# Editing an antibody Fv against a YCII-related protein

The target, a YCII-related domain-containing protein from Bacteroidota: MKKTIVTRHRVGNFDTWLKGHQDRLDIFGPAMSGLKTFQDANDPNSVVMVIEVTDMDKFEAILKDPSNDTLKKKHTVLEPITLSMQVEP

The starting antibody Fv: VH: QVQLVESGPEMRKPGESLKISCKTSGYISDNSSTAWVRQLPGKGLQWMGIINAQYSDERYHPSVQGHVTMSTDSSLTTAYLQWSSLKASDTGIYYCARNDFTNGQFSFPYSWGQGTLVTVSS VL: DIQLTQSPDSLAVSLGERATINCKSSQSLLLSGAGYNRLAWYQHKSGQPPKLLFFWADRRASGVSDRFSGSGSGTDFTLTIDNLQAEDVALYYCQHKRGGLRNFGQGTKLEIK

Co-folded model of the target and the binder:
Amino acid sequence: MKKTIVTRHRVGNFDTWLKGHQDRLDIFGPAMSGLKTFQDANDPNSVVMVIEVTDMDKFEAILKDPSNDTLKKKHTVLEPITLSMQVEP
Amino acid sequence: QVQLVESGPEMRKPGESLKISCKTSGYISDNSSTAWVRQLPGKGLQWMGIINAQYSDERYHPSVQGHVTMSTDSSLTTAYLQWSSLKASDTGIYYCARNDFTNGQFSFPYSWGQGTLVTVSS
Amino acid sequence: DIQLTQSPDSLAVSLGERATINCKSSQSLLLSGAGYNRLAWYQHKSGQPPKLLFFWADRRASGVSDRFSGSGSGTDFTLTIDNLQAEDVALYYCQHKRGGLRNFGQGTKLEIK
Repeated sequence: MKKTIVTRHRVGNFDTWLKGHQDRLDIFGPAMSGLKTFQDANDPNSVVMVIEVTDMDKFEAILKDPSNDTLKKKHTVLEPITLSMQVEP
Repeated sequence: QVQLVESGPEMRKPGESLKISCKTSGYISDNSSTAWVRQLPGKGLQWMGIINAQYSDERYHPSVQGHVTMSTDSSLTTAYLQWSSLKASDTGIYYCARNDFTNGQFSFPYSWGQGTLVTVSS
Repeated sequence: DIQLTQSPDSLAVSLGERATINCKSSQSLLLSGAGYNRLAWYQHKSGQPPKLLFFWADRRASGVSDRFSGSGSGTDFTLTIDNLQAEDVALYYCQHKRGGLRNFGQGTKLEIK
């Protein structure tokens, strides 16, 4: 069952983070079918991703996997990463 | 269905410049990137690099880094592969390929151009 | 740099029989946590662009016959073609996507015996 999820976090350097786009597609690709990327209109170092998740358990496993910490650091990802779920009517 | 049409065959001499193109018809998303793959005479497939210009995400195989440049036009419909100074060893067939991640769990290219023959000889 | 070594370099198999092609990676392709392997298989026929057969090692691409199967994990992967048909004559390549690169193996030529 597909779920739309929104993530938000800060980055140390937006241009560096943006160049990591293919890595994000590669790592999360097994658990998602769509990704849209946004920069906050007022804070250039606040980023949002809207994700069409196809396997929530795998998505969470990827998000929490400490073996990805090197890539998060390379791309200047800052904690916390907040996650919002679509509200179902 | 997305179709990729590459520019026609090219003949050049060593030291000359060349820019070949790969035009995509159909819908293109921000997540689409273009890969370039070549086949040199008597050799197998060689991945050259991948580009998503919208995200400034460009990755070159070390064997071609500094020798070729990948780019796209502003509409993201046309990708380019460019040499400032060709070598005879660049002779081969050059394929472009695109992945469109929004169609599922594809992280490898599934749409390919027909190939561009580049011949470099004195 | 991750090196992919395929075996054999070429093989000939009778129609209706099974062909087996192996791919060995110099480093693990397993994406820990999610359990996916960062490996694809391609078929390349002369005069045509390459065709994707499998991604994530064992996930069949659209339009690929169920006679083909992909398996393996970590450093060792296998492409199997059952009930070999004349149209299966081609070069076959594995490809990784680790370390920001997407290198191919050297290829395996499959012929009808």

The site takes in a helical stretch of the target from L18 to G29, the loop with P30 and M32, the strand from S33 to T37, and a second patch around K58, I62 and D65. Antibody residues are marked VH or VL, and numbering is sequential along each chain. All structures and binding changes here come from computation, not from the lab. Each variant is compared with the parent sequence, the best design up to that point.

## VH N52G and VH Y55V

In CDR-H2, VH N52 grazes target H21, while VH Y55 packs against target L18, H21 and T37. Would N52G with Y55V make predicted binding worse or better?

Much worse. Neither new residue keeps a steady contact, and VH D57 loses its hydrogen bond to the target H21 backbone. Shrinking both side chains probably leaves this loop poorly supported.

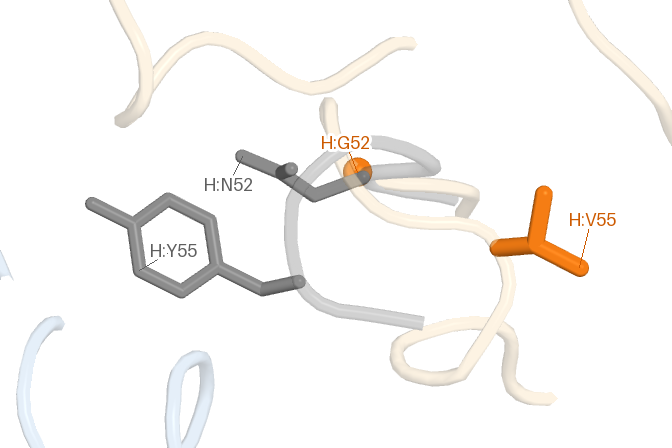
VH Y55V and N52G, with the old binder laid onto the new pose and no target residue near enough to draw; close-ups show old side chains in gray, new in orange and target residues in blue. Throughout, dashed lines are the polar contacts of just the one model drawn; the description keeps to bonds found in a majority of the models.

## VH D57E and VH G104N

VH D57 rests on target K19 and hydrogen-bonds to the backbone of H21 and Q22. VH G104, in CDR-H3, brushes target M32 and S33. True or false: D57E with G104N changes predicted binding very little.

False; it deteriorates. VH E57 keeps the bond to target Q22 but loses the one to H21, and VH N104 makes no steady contact. Glutamate may be too long here, as neighboring CDR-H2 contacts also slip.

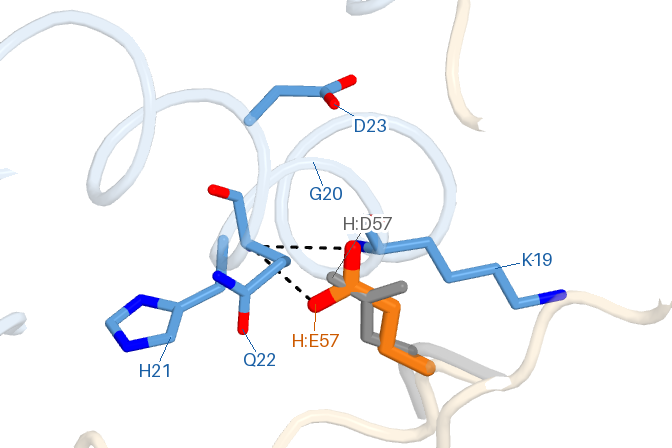
VH D57E beside target K19, H21, Q22 and D23.

## VH Y55Q and VH Q105N

VH Y55 lies against target L18, H21 and T37, while VH Q105 has no lasting contact. Is the Y55Q and Q105N variant predicted to strengthen or weaken binding?

To weaken it greatly. The complex cannot be placed with confidence, so there are no new contacts to read. Losing the aromatic ring is the likelier cause.

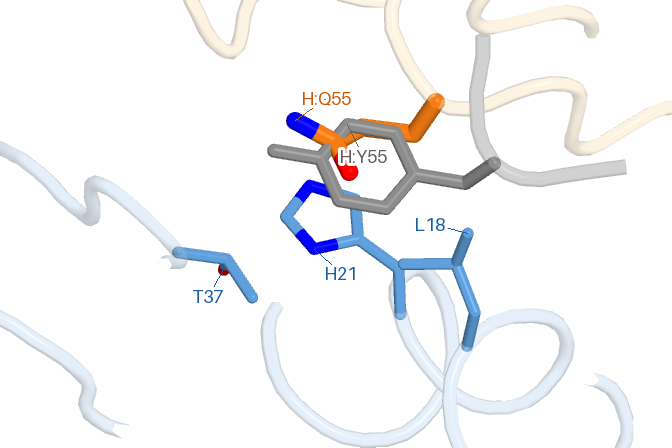
VH Y55Q with target L18, H21 and T37.

## VH T102R and VH Q105N

Neither VH T102 nor VH Q105 steadily touches the target. Where does T102R with Q105N fall in the prediction: stronger binder, weaker binder or no change?

Essentially no change. Both positions remain out of contact, while nearby CDR-H3 residues trade contacts. That Q105N is tolerated here points further to Y55Q as the trouble in the previous variant.

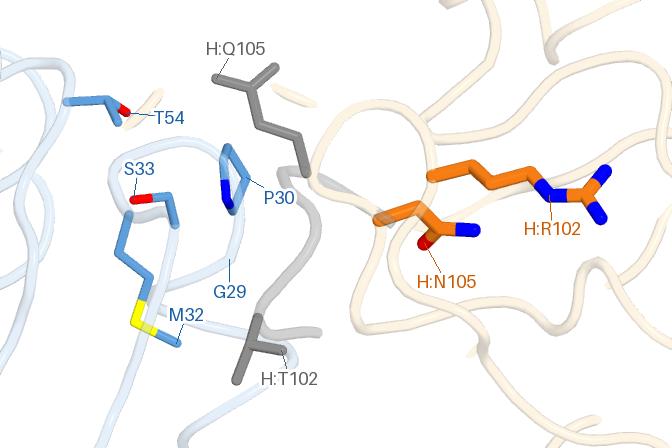
VH Q105N and T102R near target G29, P30, M32, S33 and T54.

## VH N103E and VL L31Q

VH N103 has no steady contact, and VL L31, in CDR-L1, packs on target I27. Would N103E with L31Q make modelled binding worse or better?

Better, and this variant becomes the parent sequence. VH E103 stays out of contact, VL Q31 skims target D65 and N68, and VH D57 gains packing on target Q22. Glutamine may suit that polar edge better than leucine, but the contacts do not clearly explain the gain.

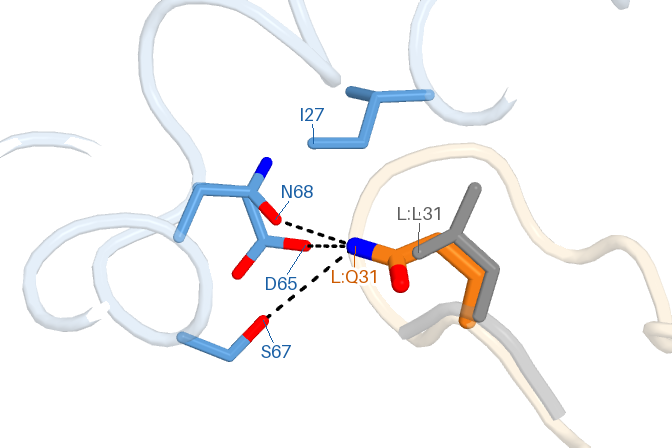
VL L31Q among target I27, D65, S67 and N68.

## VH F101W and VL Y36H

VH F101 covers target L25, M32, S33 and G34. VL Y36 packs on target P30 and hydrogen-bonds to the backbone of D26 and I27. True or false: F101W with Y36H changes predicted binding very little.

True. VH W101 packs on target S33 and bonds to the M32 backbone, while VL H36 keeps P30 and bonds to K58. Both remain aromatic, and their new contacts seem to offset those lost. The parent sequence stays.

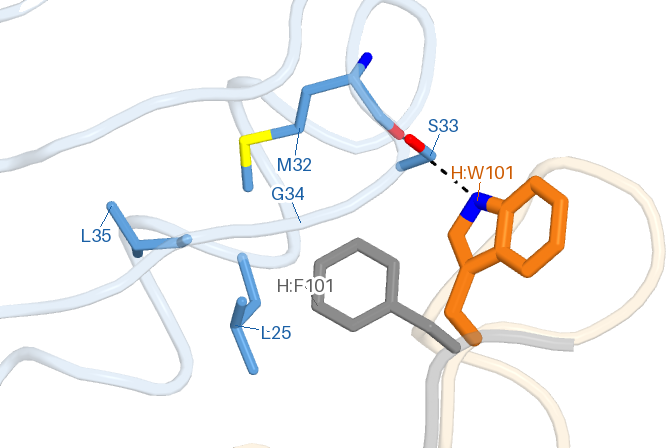
VH F101W against target L25, M32, S33, G34 and L35.

## VH D57S and VL Q31L

VH D57 packs on target K19 and Q22 and hydrogen-bonds to H21 and Q22. VL Q31 lightly touches target D65 and N68. Is D57S with Q31L predicted to strengthen or weaken binding?

To weaken it greatly. VH S57 still bonds to the target backbone, and VL L31 packs on target I62 and D65, so the contacts hardly explain the drop. Losing the negative charge may matter, as may undoing the earlier L31Q.

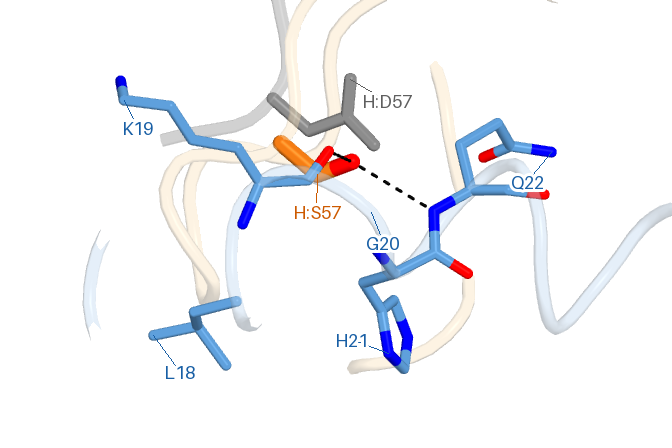
VH D57S along target L18 through Q22.

## VH I51Q and VL Q31N

VH I51 only grazes target Q22, as VL Q31 does target D65 and N68. Which bin does the prediction give I51Q with Q31N: stronger, weaker or unchanged?

Weaker. VH Q51 still grazes target Q22, and VL N31 brushes I27 and D65. These faint contacts offer no explanation, though replacing a hydrophobic residue at the base of CDR-H2 could unsettle the loop.

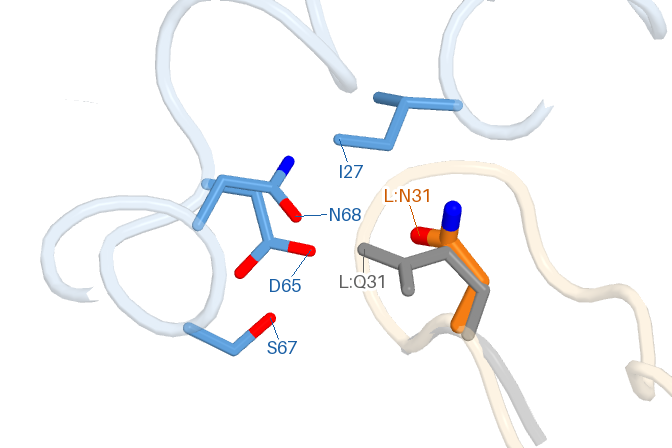
VL Q31N near target I27, D65, S67 and N68.

## VH F106L and VL S32N

VH F106 packs on target L25, and VL S32 sits at the fringe of target D65 and S67. Would F106L with S32N make computed binding worse or better?

Worse. VH L106 shifts to target M32, VL N32 just reaches D65, and VH D57 loses its packing on Q22. Losing contact with target L25 may contribute, but either edit could be responsible.

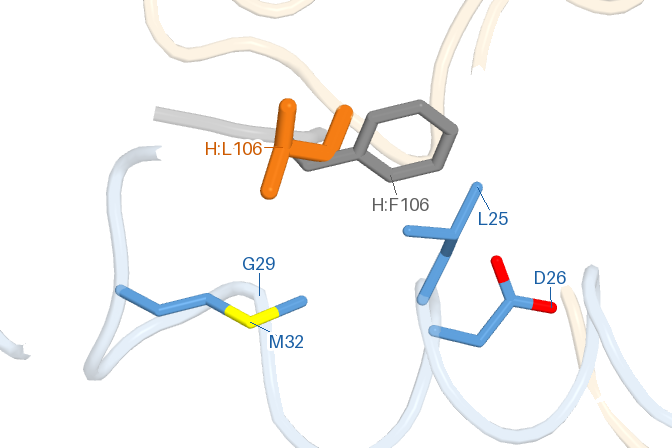
VH F106L with target L25, D26, G29 and M32.

## VH D57L and VL R102K

VH D57 hydrogen-bonds to target H21 and Q22, and VL R102, in CDR-L3, forms a salt bridge with target D26. True or false: D57L with R102K changes predicted binding very little.

False; it deteriorates sharply. VL K102 preserves the salt bridge, but VH L57 only packs on target K19. A leucine side chain cannot hydrogen-bond, which makes D57L the likelier cause.

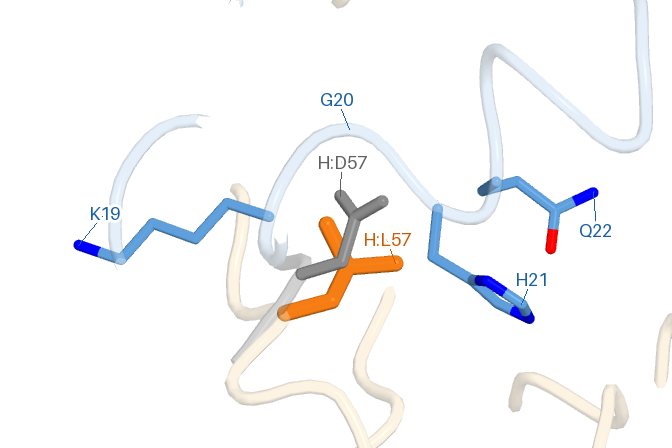
VH D57L beside target K19, G20, H21 and Q22.

## VH Y55I and VH G104D

VH Y55 packs on target L18, H21 and T37, and VH G104 skims target M32 and S33. Is Y55I with G104D predicted to strengthen or weaken binding?

To weaken it greatly, with no reliable placement of the complex. Isoleucine lacks tyrosine's flat ring and reach, and aspartate may restrict a turn that glycine allows. Either could account for the result.

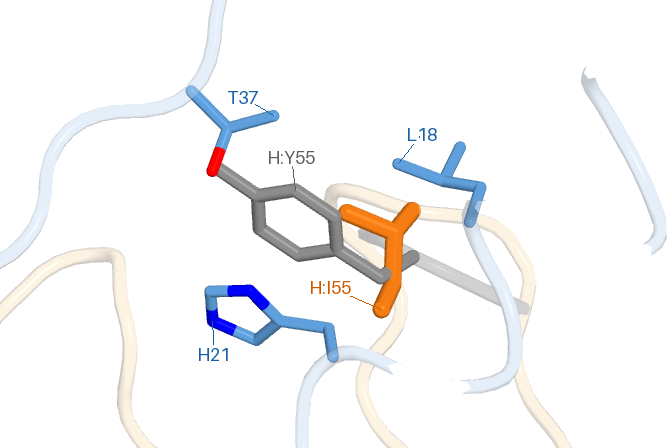
VH Y55I with target L18, H21 and T37.

## VH F106L and VL K97N

VH F106 contacts target L25, while VL K97 packs on target D26 and pairs with its charge. Is F106L with K97N a stronger binder, a weaker binder or unchanged in the prediction?

About unchanged, so it is not carried forward. This time VH L106 keeps target L25 and adds a backbone hydrogen bond to Q22. VL N97 hardly reaches target D26, but VL R38 forms a salt bridge and VH S107 a hydrogen bond there, apparently compensating.

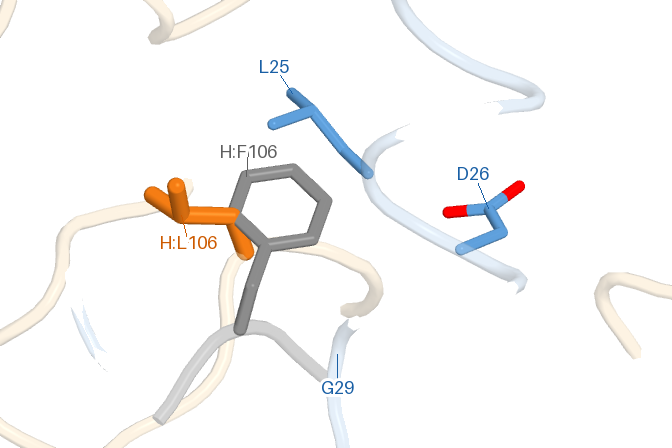
VH F106L near target L25, D26 and G29.

## VH F101N and VL A34F

VH F101 spans target L25, M32, S33 and G34, and VL A34 sits against target K58 and I62. Would F101N with A34F make predicted binding worse or better?

Worse. VH N101 bonds to the target S33 backbone but gives up the wider packing. VL F34 lies on target A61 and I62, while VL G33 loses its bond to D65. A small polar residue probably covers the VH 101 patch poorly, and the added VL bulk may displace CDR-L1.

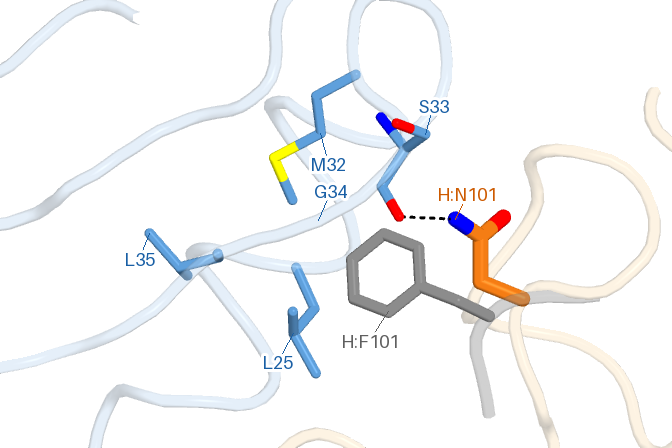
VH F101N facing target L25, M32, S33, G34 and L35.

## VH S33R and VH F101V

VH S33, in CDR-H1, brushes target Q22, and VH F101 packs from target L25 across to G34. True or false: S33R with F101V changes predicted binding very little.

False; it falls steeply. VH R33 gains a hydrogen bond to target Q22 and a salt bridge with D26. However, VH V101 loses steady contact, and VH D57 loses its bonds to the target backbone. Valine seems too short, and arginine may crowd CDR-H2.

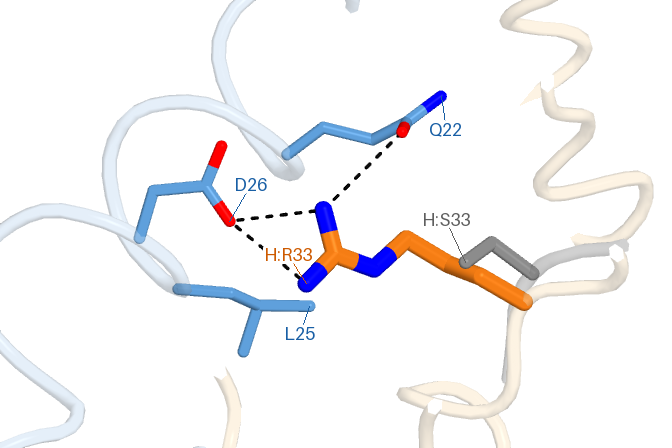
VH S33R with target Q22, L25 and D26.

## VH Y55V and VH F106Y

VH Y55 touches target L18, H21 and T37, and VH F106 touches target L25. Is Y55V with F106Y predicted to strengthen or weaken binding?

Neither; it stays about the same, and the parent sequence is kept. VH V55 holds target L18 and H21, while VH Y106 bonds to Q22 and, through its backbone, to G29. These gains may offset losses at VH 55 and D57. Valine can therefore be tolerated at VH 55, depending on its partner edit.

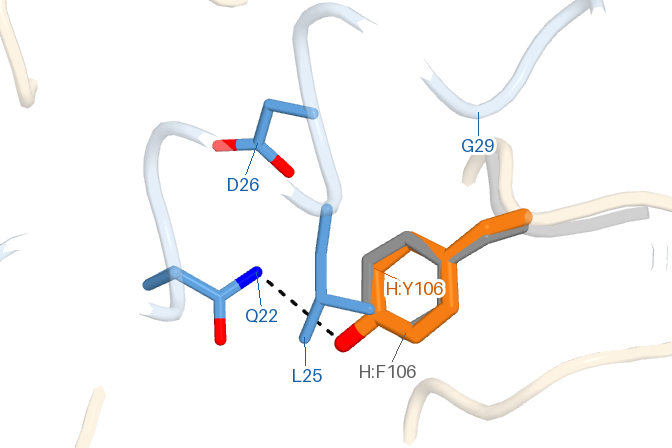
VH F106Y among target Q22, L25, D26 and G29.

## VH Y55M and VH S56A

VH Y55 rests on target L18, H21 and T37, and its neighbor VH S56 on target K19. How does the prediction sort Y55M with S56A: stronger, weaker or unchanged?

Much weaker. VH M55 retains only target H21, and VH A56 scarcely meets K19. The tip of CDR-H2 probably loses too much packing, with little gained elsewhere.

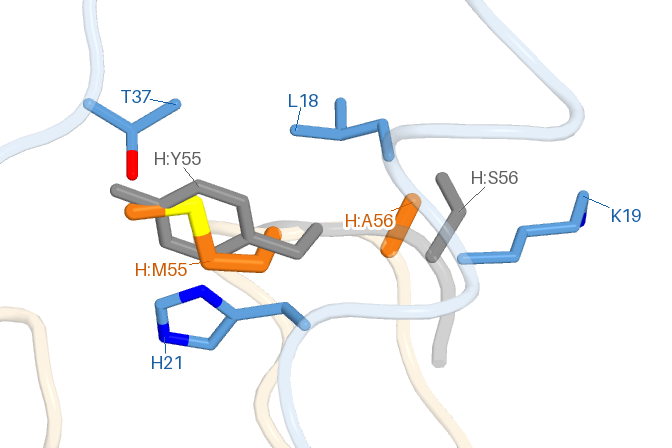
VH Y55M and S56A beside target L18, K19, H21 and T37.

## VH D57S and VH F101T

VH D57 engages target K19, H21 and Q22, while VH F101 covers target L25 and M32 through G34. Would D57S with F101T make modelled binding worse or better?

Much worse. VH S57 bonds to the backbone of target K19 and Q22, but VH T101 merely grazes S33. VH R59 also comes near the like-charged target K74. Weakening both loops together probably lets the antibody shift, since CDR-L1 loses hydrogen bonds too.

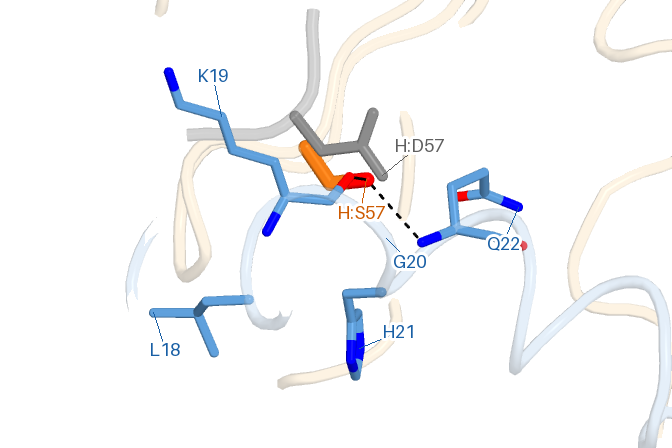
VH D57S next to target L18 through Q22.

## VH D30E and VL Y36V

VH D30 just reaches target H21. VL Y36 packs on target P30 and bonds to the backbone of D26 and I27. True or false: D30E with Y36V changes predicted binding very little.

False; it improves, and both edits are kept. VH E30 hydrogen-bonds to the target T37 backbone, and VL V36 retains P30. VL A34 also gains P30, and VH F106 forms a backbone bond with target G29. Glutamate's longer reach and a closer fit around the smaller valine could each contribute.

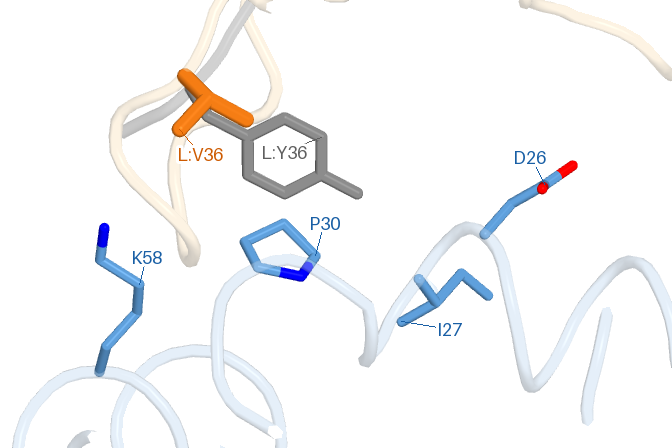
VL Y36V with target D26, I27, P30 and K58.

## The resulting design

The best design overall carries VH D30E, VH N103E, VL L31Q and VL Y36V. Its predicted binding is far better than that of the starting antibody, and its interface is modelled with confidence.

Its sequence: VH: QVQLVESGPEMRKPGESLKISCKTSGYISENSSTAWVRQLPGKGLQWMGIINAQYSDERYHPSVQGHVTMSTDSSLTTAYLQWSSLKASDTGIYYCARNDFTEGQFSFPYSWGQGTLVTVSS VL: DIQLTQSPDSLAVSLGERATINCKSSQSLLQSGAGVNRLAWYQHKSGQPPKLLFFWADRRASGVSDRFSGSGSGTDFTLTIDNLQAEDVALYYCQHKRGGLRNFGQGTKLEIK

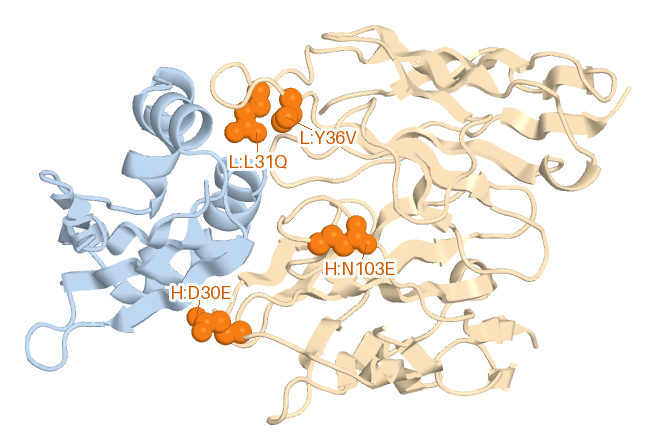
The final complex, with the target in pale blue, the binder in pale orange and side chains that differ from the start as orange spheres.

## What does this target want from a binder?

The predictions favor aspartate at VH 57, hydrogen-bonding to the backbone of target H21 and Q22, and tyrosine at VH 55, covering L18, H21 and T37. They favor a large aromatic at VH 101 across target L25 and the M32 to L35 stretch, with a hydrophobic or aromatic neighbor at VH 106. Target D26 is met by positive side chains at VL 97 and 102, though nearby residues appear able to stand in for VL K97.

At the edges, the favored design has glutamate at VH 30 reaching target T37, glutamine at VL 31 bonding to the I27 backbone, and compact residues at VL 34 and 36 around P30. Because edits came in pairs, none earns sole credit.

The predictions argue against replacing VH D57 or G104, putting a small residue at VH 101, or removing the ring at VH 55 without compensating contacts. A new salt bridge or hydrogen bond is not expected to help if it comes at the cost of this central packing.